Q: How does an antibody grip a helix bearing small and greasy side chains, flanked by charged and polar ones? That is the problem at this site on a Dabb family protein from Eubacteriales.

The target is: MIRHIVAWAHQKGFSAEENQHNAQKVKETLEALKGQIEGVVELEVLIDPLDTSDKSVMLISLFASQAALAAYQVHPAHLEAAGFVKSVMEERICLDFDLG

The starting Fv is: VH: QVQLQESGPGLVKPSETLSLTCAVSGHSVTSAVFWGWIRQPPGRGLEWIGSIYGGVRPNTNPSLKSRATISVDTSKNQFSLKLNSVTAADTAVYYCARTGPSILQWLYWGQGTLVTVSS VL: DIQLTQSPSFLSASVGDRVTIICRASQGVHEFFAWYQQKPGKAPKLLIYAAILLQSGVPSRFSGSGSGTEFTLTISSLQPEDFATYYCQQSEDPYDTFGQGTKVEIK

Modelled complex:
């Protein structure tokens, strides 16, 4: 199984209230993909960071295989969701691990 | 049929503001896609100027040092570029463009309009 | 900013040749990567999006591959209409960048 983790910071220039709204919408939009895309075993988005967190929003997901992750990344539903995420988030990091 | 059309003056004097408008037909400028401006100096490569996503604040190229402003007019179904304090280096063909909803790269382009910065 | 460097800058080839253009990124780029074709006096045309996906209406002789910091555009059998300039592009962060371009000329 493949562990796929993505984290972001909020783009500069939004208020705290806007950041909260944007994060909630990122969570809703991305978590909906589990029901739309085959091969997604787990998908959760965390949006309430502690003060010690370097990033503000994190997707933590699990895929059946590398092929399932690859298909997810180019799936039309994922690409559509990624538009909004890209419009409000920055400093994206991605961690992919094969759990065997 | 053309869905994006650039308009504006083809000649701008140095130190003045370059102003361009992109008329959008067949789609709403409020659609959840990216709307962007890309330019190409004569004989040179492409340079992204900036973009705006369906009513979210725009992002602009840091190399333009905040000279670029992108705005949307929903009543006219248009989006616009203003580039302040132009020099000869800003002479280029200017394109407006948009992404698709699931294609996050520049899918539809206007024809382009040449803007010359000269005395 | 993510800088993109294409190689070669110029390429001379014959009809029927296999052509390969490489784009190197200064940082890792994932699915937010594209290739464009531009003919003189025309706007760029999207060929490949999401690094590997062929845009509708683009001939199957075009393909994209790669991930991370190195991406490749391949034309399996060059045709007369393929003589153009090719650009790579990334939109991984909020700021888009393009490669400097590769001009493909007839030999």
């Amino acid at each position: 199984m493949i562990r796929h983790i993505v984290a972001w910071a909020h783009q500069k220039g939004f208020s705290a209230e806007e950041n909260q709204h944007n994060a909630q919408k990122v969570k809703e939009t991305l978590e909906a993909l589990k029901g739309q895309i085959e091969g997604v075993v787990e998908l959760e988005v965390l949006i309430d960071p502690l003060d010690t967190s370097d990033k503000s929003v994190m997707l933590i997901s699990l895929f059946a295989s590398q092929a399932a992750l690859a298909a997810y990344q180019v799936h039309p539903a994922h690409l559509e969701a990624a538009g909004f995420v890209k419009s409000v988030m920055e400093e994206r990091i991605c961690l992919d691990f094969d759990l065997g | 049929q053309v869905q994006l059309q650039e308009s504006g003056p083809g000649l701008v004097k140095p130190s003045e503001t370059l102003s361009l408008t992109c008329a959008v037909s067949g789609h709403s400028v409020t659609s959840a896609v990216f709307w962007g401006w890309i330019r190409q100096p004569p004989g040179r490569g492409l340079e992204w100027i900036g973009s705006i996503y369906g009513g979210v604040r725009p992002n602009t190229n840091p190399s333009l040092k905040s000279r670029a402003t992108i705005s949307v007019d929903t009543s006219k179904n248009q989006f616009s570029l203003k580039l302040n304090s132009v020099t000869a280096a800003d002479t280029a063909v200017y394109y407006c463009a948009r992404t698709g909803p699931s294609i996050l790269q520049w899918l539809y382009w206007g024809q382009g309009t040449l803007v010359t910065v000269s005395s | 900013d993510i800088q993109l460097t294409q190689s070669p800058s110029f390429l001379s080839a014959s009809v029927g040749d296999r052509v390969t253009i490489i784009c190197r990124a200064s940082q890792g780029v994932h699915e937010f990567f594209a290739w464009y074709q531009q003919k003189p006096g025309k706007a760029p045309k999207l060929l490949i999006y999401a690094a590997i996906l062929l845009q509708s209406g683009v001939p199957s002789r075009f393909s994209g591959s790669g991930s991370g910091t190195e991406f490749t555009l391949t034309i399996s059998s060059l045709q007369p209409e393929d003589f153009a300039t090719y650009y790579c592009q990334q939109s991984e962060d909020p700021y888009d960048t393009f490669g400097q371009g590769t001009k493909v000329e007839i030999k």

A: It has to fit the exposed surface while finding partners for the polar groups it covers. All structures and binding effects here are computed, and none has been tested experimentally. Numbering is sequential along each chain; antibody residues carry VH or VL, and the others are the target's.

Q: The first trial is VH Y53L, in CDR-H2. Does it bind worse than the starting design?

A: Yes, far worse, by prediction. VH Tyr53 lies against Gly83, Phe84 and Ser87 and hydrogen-bonds to the Phe84 backbone. Leucine keeps only Ser87, suggesting that a broad ring covers this helix better.

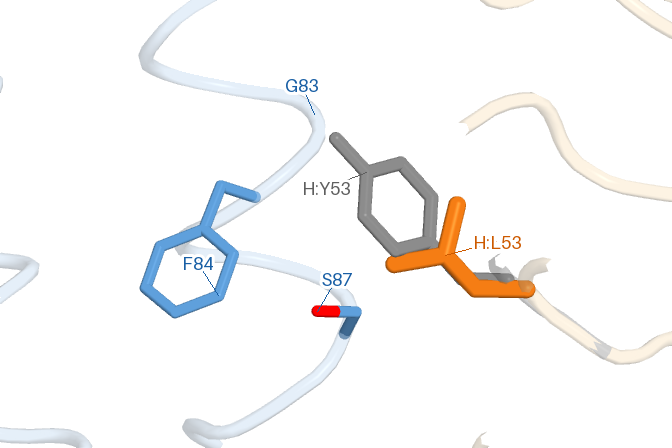
VH Y53L beside Gly83, Phe84 and Ser87, with the old side chain gray, the new one orange and target residues blue. Throughout, dashed lines are the polar contacts of just the one model drawn; some don't hold up in repeat predictions, and the text doesn't count them.

Q: Does VH F34W with VL D93K lose affinity?

A: Yes, predicted affinity falls. In CDR-H1, VH Phe34 rests on Gly83, Lys86 and Ser87. Tryptophan stays there and bonds to the Gly83 backbone, but hydrogen bonds from VH Tyr53, VH Arg57 and VL Ser91 disappear. VL residue 93 only grazes Lys86 either way. Either mutation could be responsible.

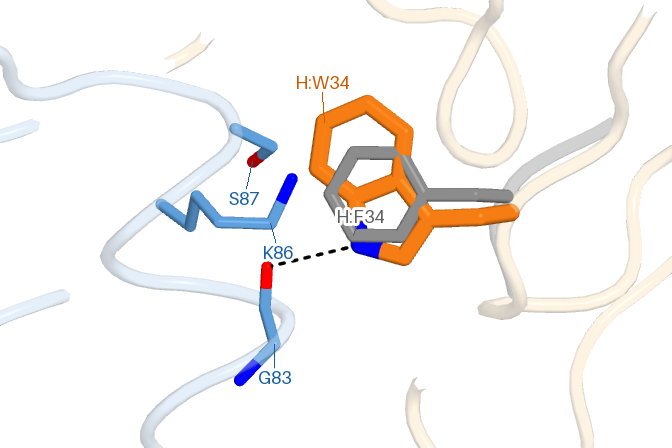
VH F34W beside Gly83, Lys86 and Ser87.

Q: Would VH N59S with VH L104H be worth keeping?

A: No, modelled binding declines sharply. Serine loses VH Asn59's hydrogen bond to Gln11. In CDR-H3, histidine gives up VH Leu104's packing on Ala82 and bonds to the Leu79 and Gly83 backbones. VH Tyr53 and VH Arg57 also lose hydrogen bonds, and the blame cannot be divided.

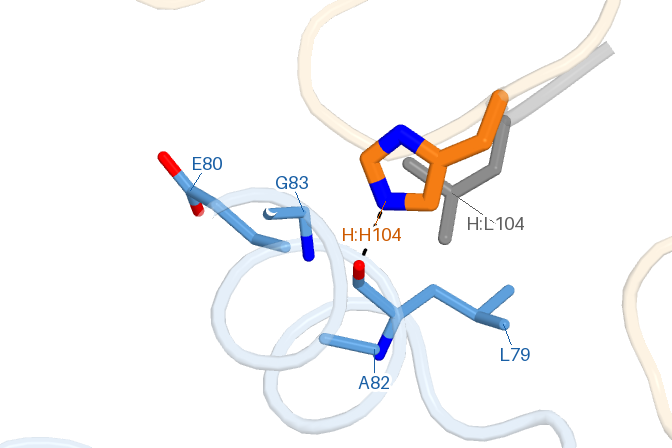
VH L104H beside Leu79, Glu80, Ala82 and Gly83.

Q: Is VL D93Q, in CDR-L3, a worse binder?

A: No, it is predicted to be better, and becomes the current lead. Aspartate hardly reaches Lys86. Glutamine bonds to Lys86 through its own backbone, and packs against Glu91 and Arg92, bonding to their backbones. This apparently outweighs VL Glu31 losing its salt bridge to Arg92.

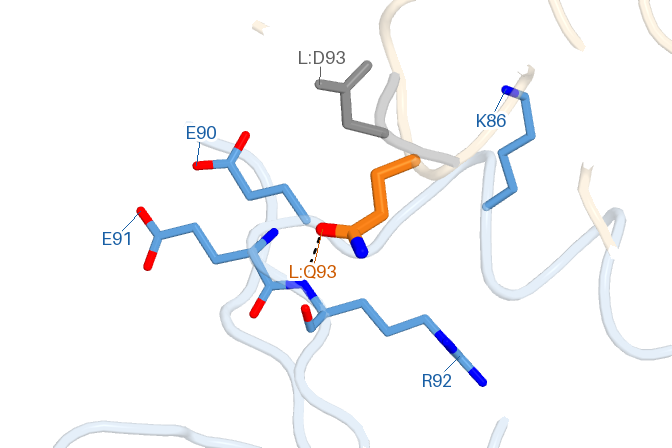
VL D93Q beside Lys86, Glu90, Glu91 and Arg92.

Q: Does VL E31F, in CDR-L1, cost affinity?

A: Yes, in the model it does. Glutamate touches Gln73, while phenylalanine adds His78, Leu79 and Ala82. VL Ile52 leaves Val74, so the ring may shift its neighbors, but the contacts do not clearly explain the decline.

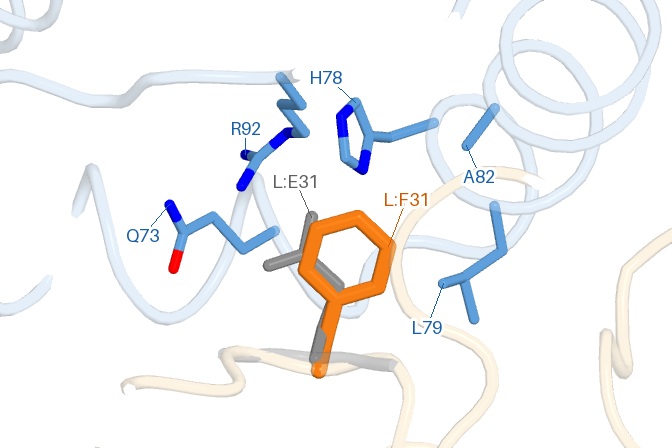
VL E31F beside Gln73, His78, Leu79, Ala82 and Arg92.

Q: Would VL E92Y with VL Q93S be worth adopting?

A: Yes, predicted binding improves, making this the current lead. Tyrosine packs on Arg92, as glutamate does, and adds a bond to its backbone. Serine keeps only the backbone bond to Lys86. VH Val56 gains Val88 and VL Pro94 gains Gln11, though VL His30 loses its bond to Arg92. Aromatic rings often suit arginine, but the credit belongs to the pair.

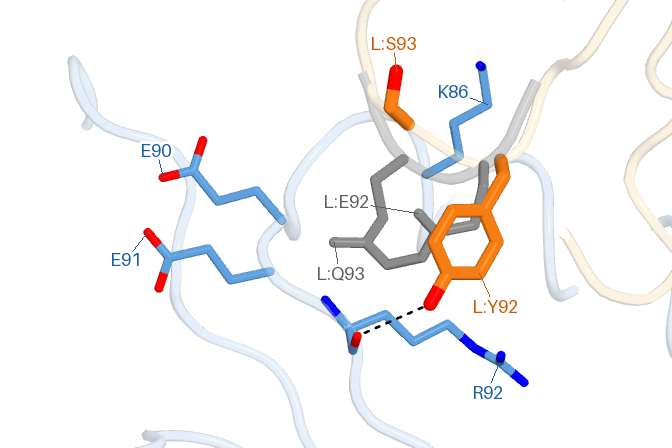
VL E92Y and VL Q93S beside Lys86, Glu90, Glu91 and Arg92.

Q: Is VH G34, the F34G mutation, worse than the current lead?

A: Yes, the predicted loss is large. Glycine gives up the ring's packing on Gly83, Lys86 and Ser87, and VH Tyr53 loses Gly83 too. New CDR-H3 contacts evidently cannot replace that cover.

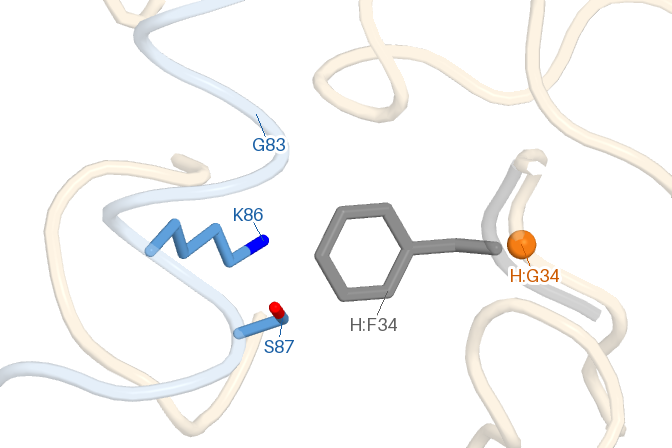
VH F34G beside Gly83, Lys86 and Ser87.

Q: Does VH V56S, in CDR-H2, lose affinity?

A: No, computed affinity is about the same, and the current lead stands. Valine touches Phe14, Ser87 and Val88, whereas serine has no lasting contact. Hydrogen bonds to Gln11 and Lys86 also go, but new packing by VH Arg57 and VH Leu104 may compensate.

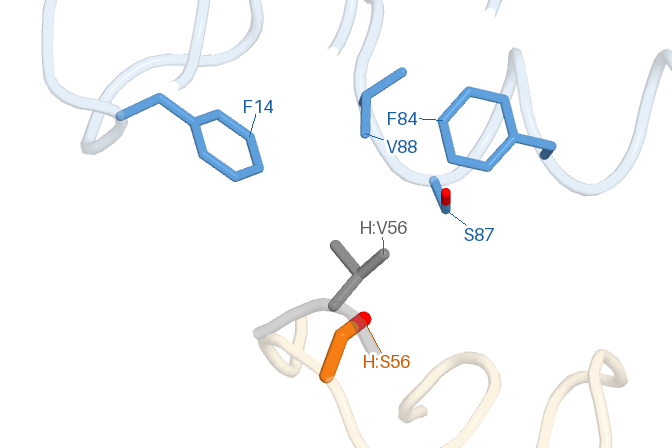
VH V56S beside Phe14, Phe84, Ser87 and Val88.

Q: Would VL P94S be worth keeping?

A: No, binding is expected to decline. Proline packs on Gln11 and Glu90, while serine just brushes Glu90, and VH Asn59 loses its bond to Gln11. Proline's rigidity may hold CDR-L3 in shape.

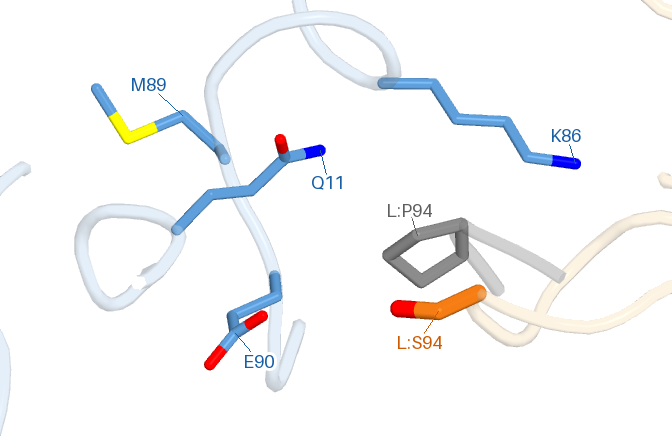
VL P94S beside Gln11, Lys86, Met89 and Glu90.

Q: Is VH L104K a worse binder?

A: Yes, it is predicted to be much worse. Leucine sits on Ala82, while lysine lies against Lys86 instead. Trading a nonpolar contact for neighboring positive charges is a plausible cause.

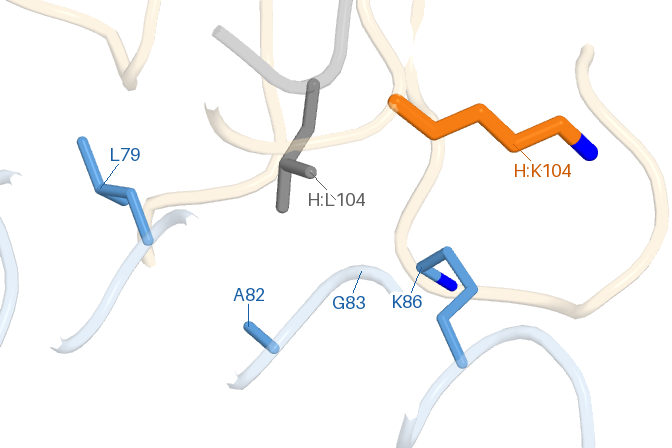
VH L104K beside Leu79, Ala82, Gly83 and Lys86.

Q: Does VH Y53L with VH P101V lose affinity?

A: Yes, a great deal in the model. Leucine keeps Phe84 and Ser87 but loses Gly83. In CDR-H3, valine packs on Glu80, which proline only skims. VH Arg57 and VH Asn59 both lose their bonds to Gln11. This pairing cannot reveal valine's own effect.

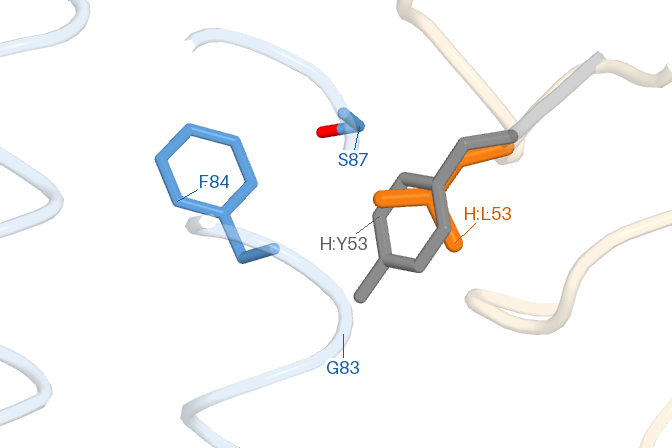
VH Y53L beside Gly83, Phe84 and Ser87.

Q: Would VH F34A with VL P94Y be worth adopting?

A: No, predicted binding drops steeply. Alanine loses the ring's hold on Gly83, Lys86 and Ser87, while tyrosine replaces proline's packing with glancing contacts at Gln11, Lys86 and Glu90. Both resemble earlier losses at these positions, so both may contribute.

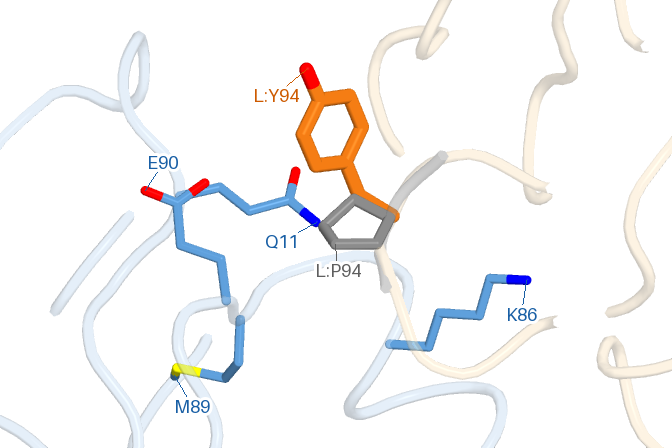
VL P94Y beside Gln11, Lys86, Met89 and Glu90.

Q: Is VH Y53L alone worse than the current lead?

A: Yes, far worse by prediction. Leucine again holds Phe84 and Ser87 without Gly83, and VH Val56 loses its packing. Every leucine variant here uncovers Gly83, suggesting that glycine's lack of a side chain leaves room best filled by a ring.

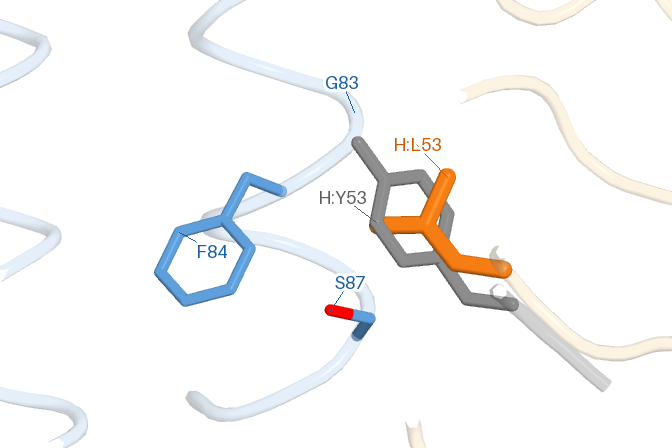
VH Y53L beside Gly83, Phe84 and Ser87.

Q: Does VL Y49L, in the framework, lose affinity?

A: Yes, the computed loss is large. Tyrosine only grazes Leu79, and leucine makes no stable contact. So small a change does not explain the result; the ring may support nearby loops.

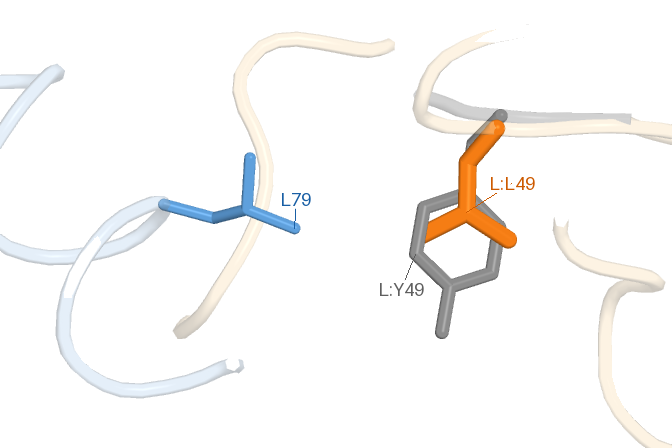
VL Y49L beside Leu79.

Q: Would VH L104Y be worth keeping?

A: No, modelled binding declines greatly. Tyrosine keeps Ala82 and adds Lys86, but VL Phe32 loses Ala82. Like lysine, it extends to Lys86, so this space may suit only a compact side chain.

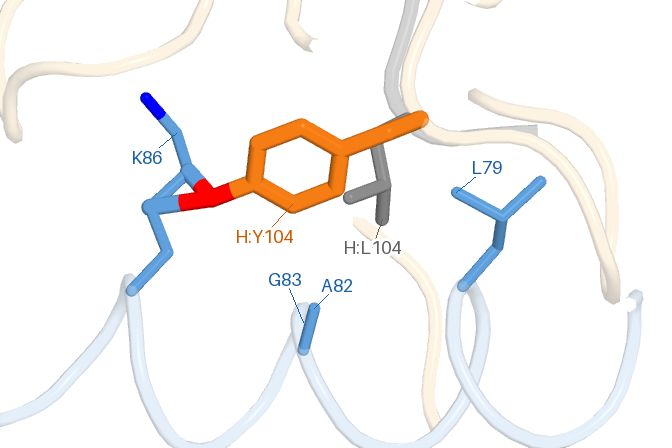
VH L104Y beside Leu79, Ala82, Gly83 and Lys86.

Q: Is VH S102D, in CDR-H3, a worse binder?

A: No, it is predicted to be equivalent, and the current lead stays. Serine and aspartate both rest on Pro76, so this spot seems to tolerate a small charged group.

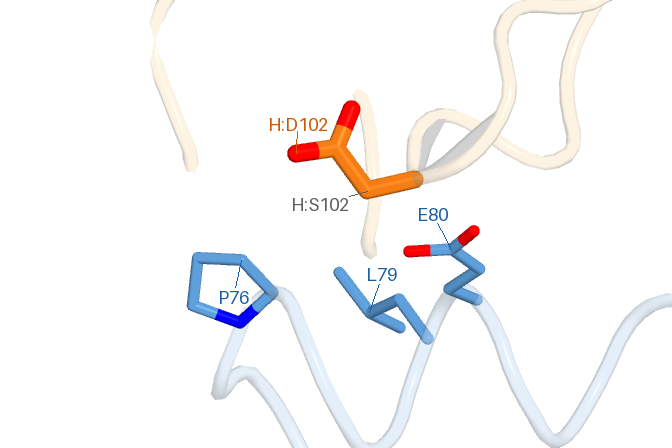
VH S102D beside Pro76, Leu79 and Glu80.

Q: Which design comes out best?

A: The one carrying VL E92Y and VL Q93S, which supersedes VL D93Q. It is predicted to bind far better than the start, with a confidently modelled interface.

Its sequence is: VH: QVQLQESGPGLVKPSETLSLTCAVSGHSVTSAVFWGWIRQPPGRGLEWIGSIYGGVRPNTNPSLKSRATISVDTSKNQFSLKLNSVTAADTAVYYCARTGPSILQWLYWGQGTLVTVSS VL: DIQLTQSPSFLSASVGDRVTIICRASQGVHEFFAWYQQKPGKAPKLLIYAAILLQSGVPSRFSGSGSGTEFTLTISSLQPEDFATYYCQQSYSPYDTFGQGTKVEIK

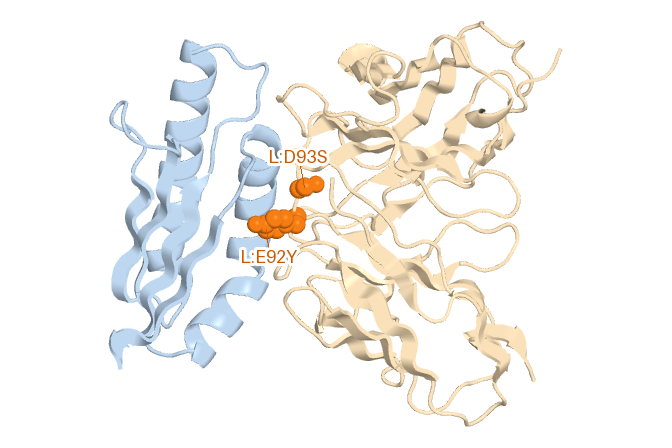
The final complex, with the target pale blue, the antibody pale orange and side chains that differ from the start as orange spheres.

Q: What does this target want from a binder?

A: The predictions favor aromatic rings, VH Phe34 and VH Tyr53, over the helix around Gly83 and Ser87, and compact, nonpolar VH Leu104 on Ala82. In CDR-L3 they favor VL Tyr92 against Arg92 together with neutral VL Ser93, followed by rigid VL Pro94. Lys86 is held by the backbones of VL Ser91 and VL Ser93 and a salt bridge from VL Asp96, while VH Arg57 and VH Asn59 offer hydrogen bonds to Gln11. VH positions 56 and 102 accept the small polar replacements tried.

They disfavor shrinking either VH ring, putting lysine or tyrosine at VH 104, putting phenylalanine at VL 31, and swapping framework VL Tyr49 for leucine. Extra contacts alone do not ensure better predicted binding.